Substitutions in an Antibody Fv Against an RCK C-Terminal Domain-Containing Protein

Target, the RCK C-terminal domain-containing protein from a Synergistaceae bacterium (possibly one domain of it), numbered from 1: MILRYARYPTGSGVLSIIEKIDAEMLEVAIPERSPAVGRTIMSLGLPKGILVALIVRRGEVFVPVGATVLQAGDKVIVFATSDLMPEAVEYLGVN

Starting binder, an antibody Fv with heavy chain (H:) and light chain (L:), each numbered sequentially from its first residue: VH: QVQLVQSGAEVKKPGSSVKVSCKVSGGSISNVRVNWVRQAPGQGLEWMGRIRLIGGYTNYAQKFQGRVTITADESTSTAYMELSSLRSEDTAVYYCARNLFNKGFDIWGQGTMVTVSS VL: DIQMTQSPSSLSASVGDRVTITCQASQDIRFFLNWYQHKPGKAPNLLISDADTLETGVPSRFSGSGSGTHFTFTISSLQPEDIATYYCQHNLFPGPFTFGQGTKLEIK

Predicted starting complex, target first:
């Protein structure tokens, strides 16, 4: 897997595309007014096929669990199939 | 500037289906969600479901799950709401309303009267 | 589902009166609360979003406040054109985005 910086100018971007399985990795910044702020990953109700793989918080990277509470300013590394990624972004309260 | 225009009034028999359209014009659809809200005579507003125009992702009120289908055609910027197995209590004005991400429903269609009678 | 309960269900007031309507959510919805005005024969009209933010073009006599589960909508000086039914609604994604039962406002 090769991670690439997204070409988009805002707080999210395509990190990797895995062409054979039509999967994407996306870095998503959690905005302060996101409905996901203050919720556990488990409580978001993410559709099957969407994984919050990593969180970058205050310069540290960690692997979250279902009980992990999202905070404003978190950068979330999301793994999903290309058809699910727009939905994943919405559940994370980004757009 | 931005407008939501709905299809015309319908009279339906019990057990049939109705499909109401909602065309979004006069702006970008990149962040548009279309919501369906109905009001039966003498009743309050009732949210039925919504769709994100780009990508077609839907959420439904549990009450309507299994009877309502919301779809979109990106090329025409049009959302559709189909309600099946109609009953007399489905007689209502059906509105579409847009929201941008995390915002209230700021622009509404004119409403579509659906009358269900035998 | 998050239930929205408005109070009162109806009220009657004179021109110039201060009018207050409350809305209670069955769960914490933070600031994800909207207020609508609905006049017969018209589509609903969004007045306030995010609990306290006036929409563009809405007169300053309308205001909202609250967070969490308790919210208040106020008309500081009632005008004849404010006869309507008023609805609160939460929009905490992913929904359902339920409305309150409505408050019918009449002028004495």
């Amino acid at each position: 897997m090769i991670l690439r910086y997204a070409r988009y100018p805002t707080g999210s971007g395509v990190l990797s595309i895995i062409e054979k399985i039509d999967a994407e990795m996306l870095e998503v910044a959690i905005p302060e007014r996101s409905p996901a702020v203050g919720r556990t990953i488990m409580s978001l109700g993410l559709p099957k096929g969407i994984l919050v793989a990593l969180i970058v918080r205050r310069g540290e990277v960690f692997v979250p669990v279902g009980a992990t509470v999202l905070q404003a300013g978190d950068k979330v590394i999301v793994f999903a199939t290309s058809d699910l990624m727009p939905e994943a972004v919405e559940y994370l309260g980004v757009n | 500037q931005v407008q939501l225009v709905q299809s015309g009034a319908e009279v339906k028999k019990p057990g049939s289906s109705v499909k109401v359209s909602c065309k979004v014009s006069g702006g970008s659809i990149s962040n548009v969600r279309v919501n369906w809200v109905r009001q039966a005579p003498g009743q309050g507003l009732e949210w039925m479901g919504r769709i994100r125009l780009i990508g077609g992702y839907t959420n439904y009120a549990q009450k309507f799950q299994g009877r309502v289908t919301i779809t979109a055609d990106e090329s025409t910027s049009t959302a559709y709401m189909e309600l099946s197995s109609l009953r007399s209590e489905d007689t209502a004005v059906y509105y579409c309303a847009r929201n941008l991400f995390n915002k209230g429903f700021d622009i509404w269609g004119q409403g579509t009267m659906v009358t269900v009678s035998s | 589902d998050i239930q929205m309960t408005q109070s009162p269900s109806s009220l009657s007031a004179s021109v110039g009166d201060r009018v207050t309507i409350t809305c209670q959510a069955s769960q914490d919805i933070r600031f994800f609360l909207n207020w609508y005005q609905h006049k017969p024969g018209k589509a609903p009209n969004l007045l306030i979003s995010d609990a306290d933010t006036l929409e563009t073009g809405v007169p300053s006599r309308f205001s909202g406040s609250g967070s969490g589960t308790h919210f208040t909508f106020t008309i500081s000086s009632l005008q004849p054109e404010d006869i309507a039914t008023y609805y609160c609604q939460h929009n905490l994604f992913p929904g359902p985005f339920t409305f309150g039962q409505g408050t019918k406002l009449e002028i004495k």

The structures and the effects described here were all calculated from models of the interface; none was measured in an experiment.

1. Round 1 made one substitution in CDR-H2 of the starting design, H:p.Asn59Ser. H:Asn59 was in only light contact with target Tyr91. The substitution was predicted to weaken binding, by a clear margin, so the starting design remained the reference. The model did not place H:Ser59 with confidence. Serine is shorter than asparagine and also polar, so a likely reason is reduced reach toward Tyr91.

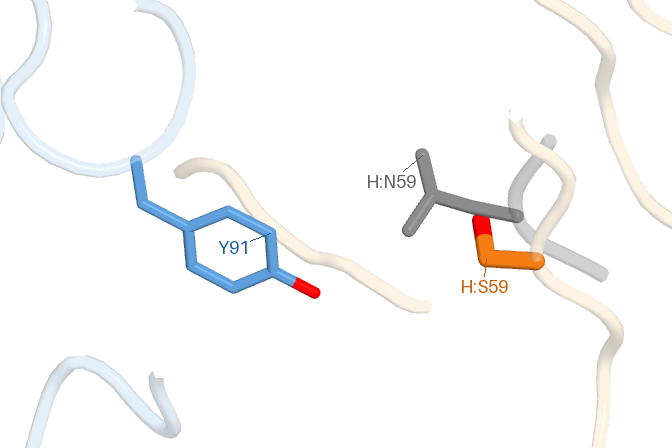
H:p.Asn59Ser near target Tyr91, with the old side chain in gray, the new one in orange and the target residue in blue. The close-ups each come from a single predicted structure, whose polar contacts are dashed; the text follows the consensus of the predictions, so the two can differ.

2. Round 2 turned to CDR-L1 with L:p.Phe31Lys. In the reference, the ring of L:Phe31 lay against target Arg33. Computed binding went down sharply, and the reference was kept. The position of L:Lys31 was uncertain in the model. The probable difficulty is charge: lysine and arginine are both positive, so a lysine here would tend to be repelled by Arg33, whereas the neutral ring was not.

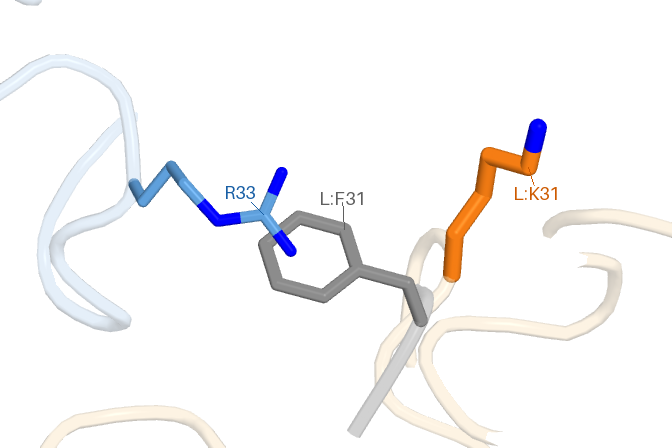
L:p.Phe31Lys near target Arg33.

3. Round 3 tested L:p.Leu92Thr in CDR-L3. L:Leu92 made a nonpolar contact with target Pro35. The substitution was computed to be strongly unfavorable and was not carried forward. No reliable placement emerged for L:Thr92. Threonine is smaller and more polar than leucine, which probably makes it a poorer partner for the nonpolar proline.

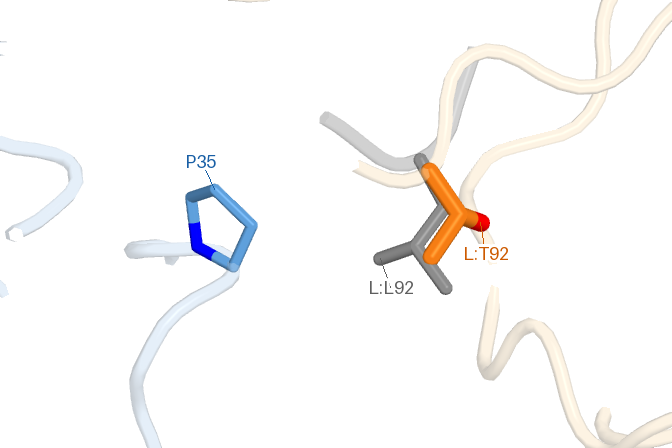
L:p.Leu92Thr near target Pro35, with the variant laid onto the earlier design's pose.

4. Round 4 combined three substitutions: H:p.Tyr57Phe in CDR-H2, and L:p.Phe31Trp and L:p.Phe32Glu in CDR-L1. H:Tyr57 hydrogen-bonded through its side chain to the backbone of target Asp83 and rested on Pro86 and Glu87. L:Phe31 covered Arg33, and L:Phe32 covered Pro35. Together the changes were predicted to destabilize the complex severely, leaving the reference as it was. None of the three new side chains was confidently placed, and their effects cannot be separated. One plausible contributor is L:Glu32, which put a charge where an aromatic ring had met a nonpolar proline.

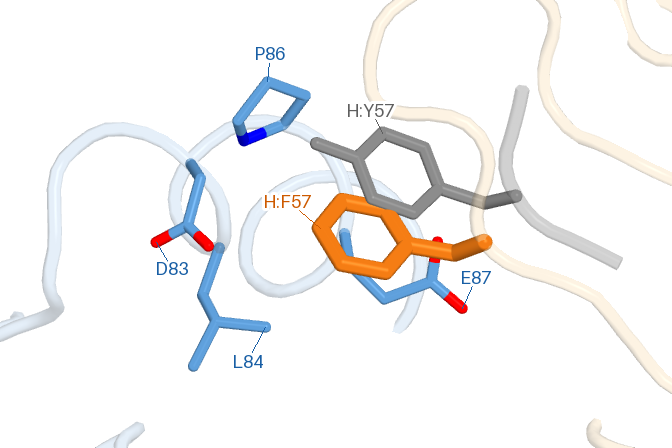
H:p.Tyr57Phe near target Asp83, Leu84, Pro86 and Glu87.

5. Round 5 made a single substitution in CDR-H3, H:p.Phe101Pro. H:Phe101 made broad contact with target Glu90, Gly93, Val94 and Asn95. The change was predicted to strengthen binding by a large margin, and the H:Pro101 design became the new reference. H:Pro101 itself only grazed Asn95, so its own contacts do not explain the gain. Elsewhere, H:Arg52 formed a salt bridge with target Glu87; this attraction between opposite charges may have contributed.

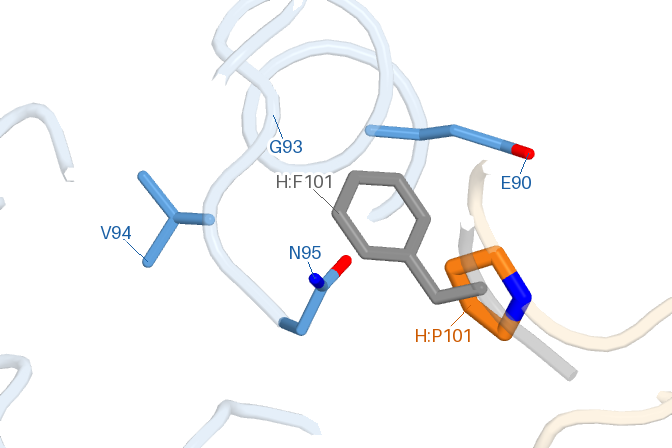
H:p.Phe101Pro near target Glu90, Gly93, Val94 and Asn95.

6. Round 6 returned to CDR-L1 with L:p.Phe31Asp. L:Phe31 still lay against target Arg33. Despite the opposite charges now facing each other, the substitution was computed to be unfavorable, by a clear margin, and the reference did not change. L:Asp31 did form a salt bridge with Arg33. The inference is that this attraction did not make up for the lost aromatic surface. The drop was smaller than the one predicted for lysine at the same position.

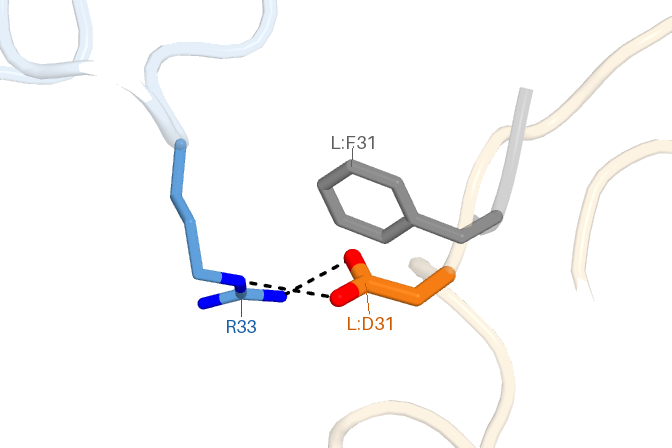
L:p.Phe31Asp near target Arg33.

7. Round 7 introduced L:p.Arg30Leu, also in CDR-L1. The side chain of L:Arg30 hydrogen-bonded to the backbone of target Ser34 and Val37. Computed binding fell heavily, and the substitution was dropped. L:Leu30 settled against Pro35 instead. The heavy chain gained contacts: H:Arg33 formed a salt bridge with Glu87, while H:Arg52 hydrogen-bonded to the backbone of Asp83 and touched Pro86. Lost were the H:Asn59 hydrogen bond to Tyr91, the L:Asp50 salt bridge with Arg33 and the L:Phe93 backbone hydrogen bond to Arg39. Leucine's nonpolar side chain cannot form the hydrogen bonds that arginine made, which is a likely part of the cost.

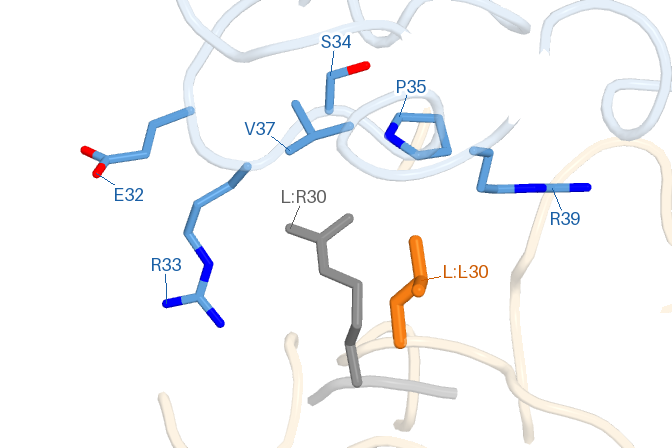
L:p.Arg30Leu near target Glu32, Arg33, Ser34, Pro35, Val37 and Arg39.

8. Round 8 made three substitutions together: H:p.Pro101Arg in CDR-H3, L:p.Phe31Tyr in CDR-L1 and L:p.Pro94Gly in CDR-L3. H:Pro101 was in slight contact with target Asn95, L:Phe31 lay on Arg33, and L:Pro94 lay on Tyr91. The set was predicted to weaken binding greatly, and the reference stood. The model was unsure of all three new residues, so no single change can be blamed. Glycine has no side chain to replace proline's contact with Tyr91, which may be one part of the loss.

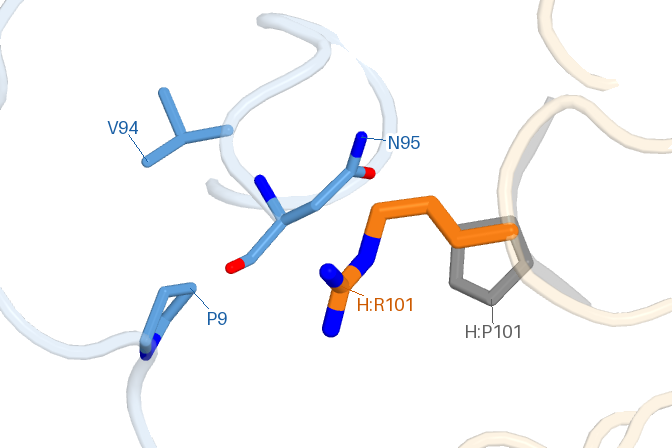
H:p.Pro101Arg near target Pro9, Val94 and Asn95, with the variant laid onto the earlier design's pose.

9. Round 9 tested H:p.Tyr57Glu in CDR-H2. In the current reference, H:Tyr57 rested on target Glu87. This single change was predicted to destabilize the complex strongly and was not kept. H:Glu57 had no dependable placement. Its negative charge would sit in a region containing target Glu87, so repulsion between like charges is the likely reason.

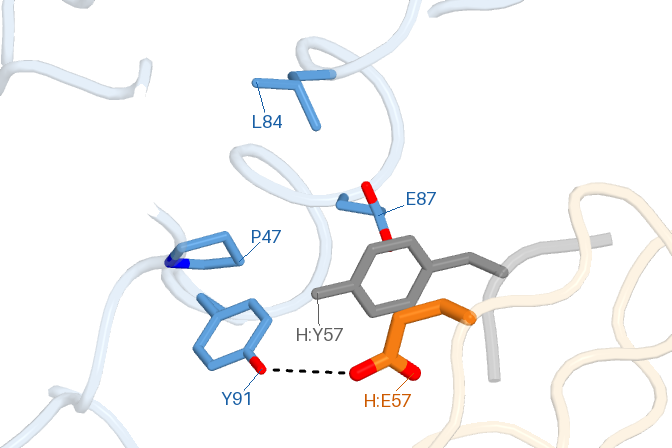
H:p.Tyr57Glu near target Pro47, Leu84, Glu87 and Tyr91.

10. Round 10 combined H:p.Asn99Ser in CDR-H3, L:p.Thr53Lys in CDR-L2 and L:p.Pro96Phe in CDR-L3. None of the three original residues had a steady contact with the target. Computed binding went up clearly, and all three substitutions were carried into the new reference. L:Lys53 came into light contact with target Arg33, a residue of the same charge, while H:Ser99 and L:Phe96 made no steady contact. H:Arg33 gained a salt bridge with Glu87, and H:Arg52 gained a hydrogen bond to the backbone of Asp83 and contact with Pro86. The same gains accompanied the heavy loss in round 7, so they do not account for the result by themselves, and the credit cannot be divided among the three changes.

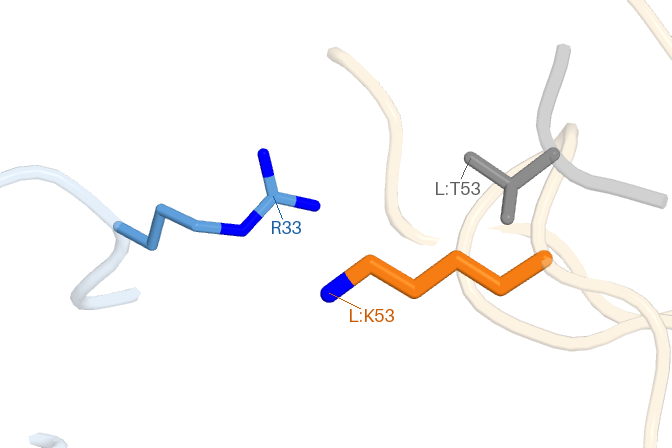
L:p.Thr53Lys near target Arg33.

11. Round 11 examined L:p.Pro94His in CDR-L3. L:Pro94 now lay against target Glu90. The substitution was computed to be highly unfavorable, and the reference was retained. L:His94 could not be placed with confidence. Histidine is larger and more polar than proline, so it probably suited this contact less well.

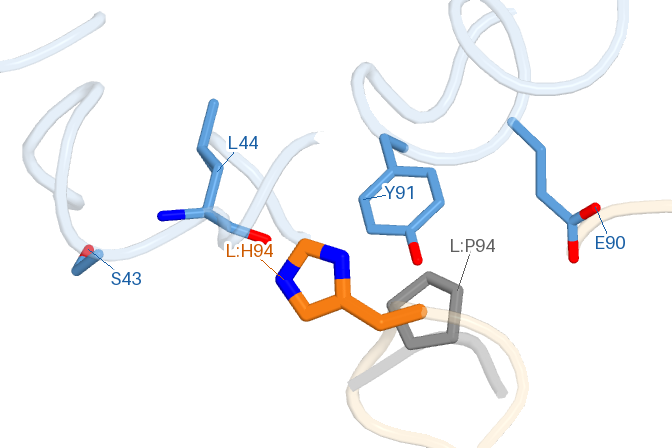
L:p.Pro94His near target Ser43, Leu44, Glu90 and Tyr91.

12. Round 12 made three light-chain substitutions: L:p.Phe32Trp in CDR-L1, and L:p.Phe93Gln and L:p.Pro94Tyr in CDR-L3. L:Phe32 covered target Pro35, L:Phe93 lightly touched Arg39 and Ser43, and L:Pro94 lay against Glu90. A large loss of binding was predicted, and none of the changes was kept. All three new side chains lacked a confident placement. Tryptophan and tyrosine are larger than the residues they replaced, so added bulk may have contributed, but the round does not show which change mattered most.

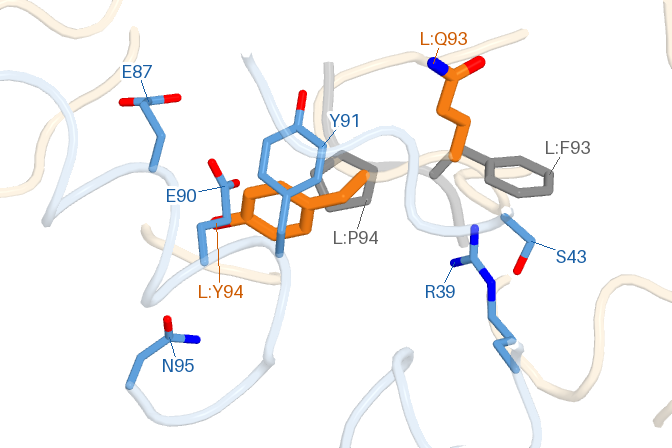
L:p.Pro94Tyr and L:p.Phe93Gln near target Arg39, Ser43, Glu87, Glu90, Tyr91 and Asn95, with the variant laid onto the earlier design's pose.

13. Round 13 changed one of those positions alone, with L:p.Phe93Ile. L:Phe93 made only slight contact with target Arg39 and Ser43. The substitution was predicted to stabilize the complex, by a clear margin, and L:Ile93 entered the reference. It kept a light contact with Arg39, while the backbone hydrogen bond from H:Pro101 to Asn95 disappeared. These contacts do not explain the improvement. Isoleucine is smaller than phenylalanine but still nonpolar, and that may have suited the site.

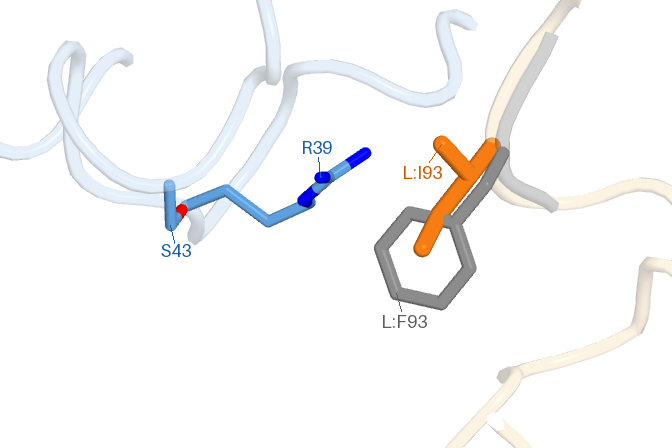
L:p.Phe93Ile near target Arg39 and Ser43.

14. Round 14 combined L:p.Asp50Gln in CDR-L2 with L:p.Ile93Trp and L:p.Phe96Trp in CDR-L3. L:Asp50 formed a salt bridge with target Arg33, L:Ile93 lightly touched Arg39, and L:Phe96 lightly touched Tyr91. The combination was predicted to weaken binding severely, so the reference was unchanged. L:Trp93 gained a backbone hydrogen bond to Arg39 and contact with Glu90 and Tyr91, but L:Trp96 had no steady contact. L:Gln50 kept only a hydrogen bond to Arg33. Contacts made by H:Arg52 with Glu87, H:Asn102 with Asn95 and L:Pro94 with Glu90 were also lost. Replacing a negative charge with a neutral group opposite arginine probably contributed, though the three effects remain entangled.

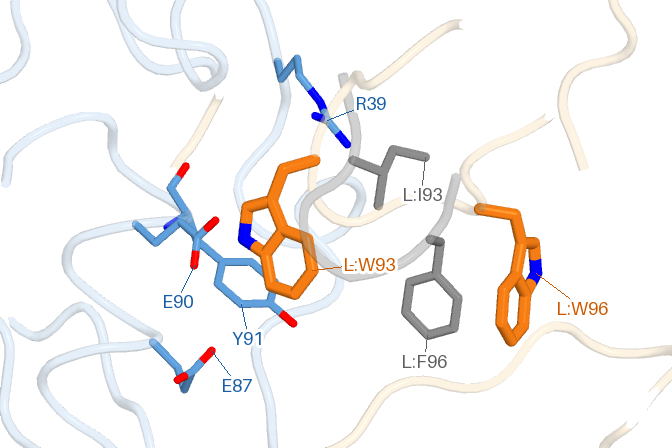
L:p.Ile93Trp and L:p.Phe96Trp near target Arg39, Glu87, Glu90 and Tyr91.

15. Round 15 combined H:p.Arg33Lys in CDR-H1, H:p.Pro101Gln in CDR-H3 and L:p.Pro94Ile in CDR-L3. H:Arg33 formed salt bridges with target Glu87 and Glu90. H:Pro101 touched Glu90 and Asn95, and L:Pro94 touched Glu90 and Tyr91 while its backbone hydrogen-bonded to Tyr91. Computed binding dropped steeply, and the reference was kept. H:Lys33 preserved both salt bridges, H:Gln101 kept only the Glu90 contact, and L:Ile94 added contact with Pro35 but lost the backbone hydrogen bond. H:Asn102 also lost its contact with Pro35. With gains and losses mixed, the contacts do not single out a cause.

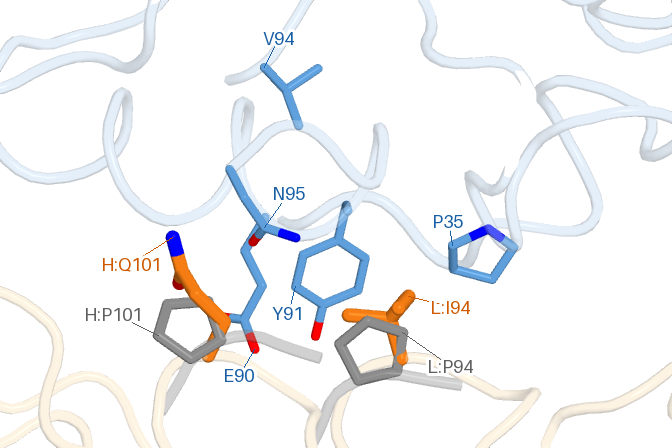
L:p.Pro94Ile and H:p.Pro101Gln near target Pro35, Glu90, Tyr91, Val94 and Asn95.

The best design overall was the reference set in round 13. It carried H:p.Asn99Ser, H:p.Phe101Pro, L:p.Thr53Lys, L:p.Phe93Ile and L:p.Pro96Phe, and its binding was predicted to be far stronger than that of the starting design.

Final design: VH: QVQLVQSGAEVKKPGSSVKVSCKVSGGSISNVRVNWVRQAPGQGLEWMGRIRLIGGYTNYAQKFQGRVTITADESTSTAYMELSSLRSEDTAVYYCARSLPNKGFDIWGQGTMVTVSS VL: DIQMTQSPSSLSASVGDRVTITCQASQDIRFFLNWYQHKPGKAPNLLISDADKLETGVPSRFSGSGSGTHFTFTISSLQPEDIATYYCQHNLIPGFFTFGQGTKLEIK

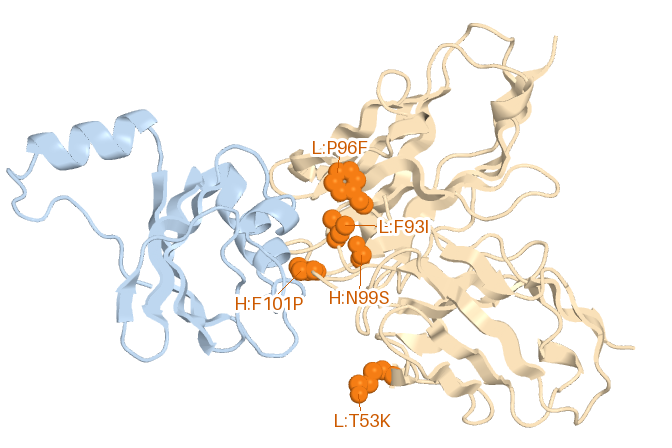
The whole final complex, with the target in pale blue, the binder in pale orange and the side chains that differ from the start as orange spheres.

What this target wants from a binder, as far as the predictions go, is positive charge from the heavy chain and a mostly nonpolar light-chain surface with a few well-placed polar contacts. In the final model, H:Arg33, H:Arg50 and H:Arg52 meet the acidic pair Glu87 and Glu90. Arginine suits them by charge, although positions 50 and 52 were never varied and H:Lys33 appeared only in a group. Beside them, H:57 favored tyrosine; glutamate was strongly unfavorable there, and phenylalanine was tried only in combination.

On the light chain, the predictions favored phenylalanine at 31 against Arg33: lysine did much worse, and even aspartate, with its salt bridge, did not match it. Arginine was favored over leucine at 30, leucine over threonine at 92, and proline over histidine at 94. Phenylalanine at 32 and aspartate at 50 also look worth keeping, but their replacements were tested only alongside other changes.

Proline at H:101 and isoleucine at L:93 were favored over phenylalanine, for reasons the contacts leave open. The predictions advise against adding negative charge near Glu87 or placing lysine at L:31. Like charge near Arg33 is not ruled out everywhere, since L:Lys53 belonged to a group that improved. Nor does a new contact guarantee a gain: several appeared in designs that were predicted to bind much more weakly.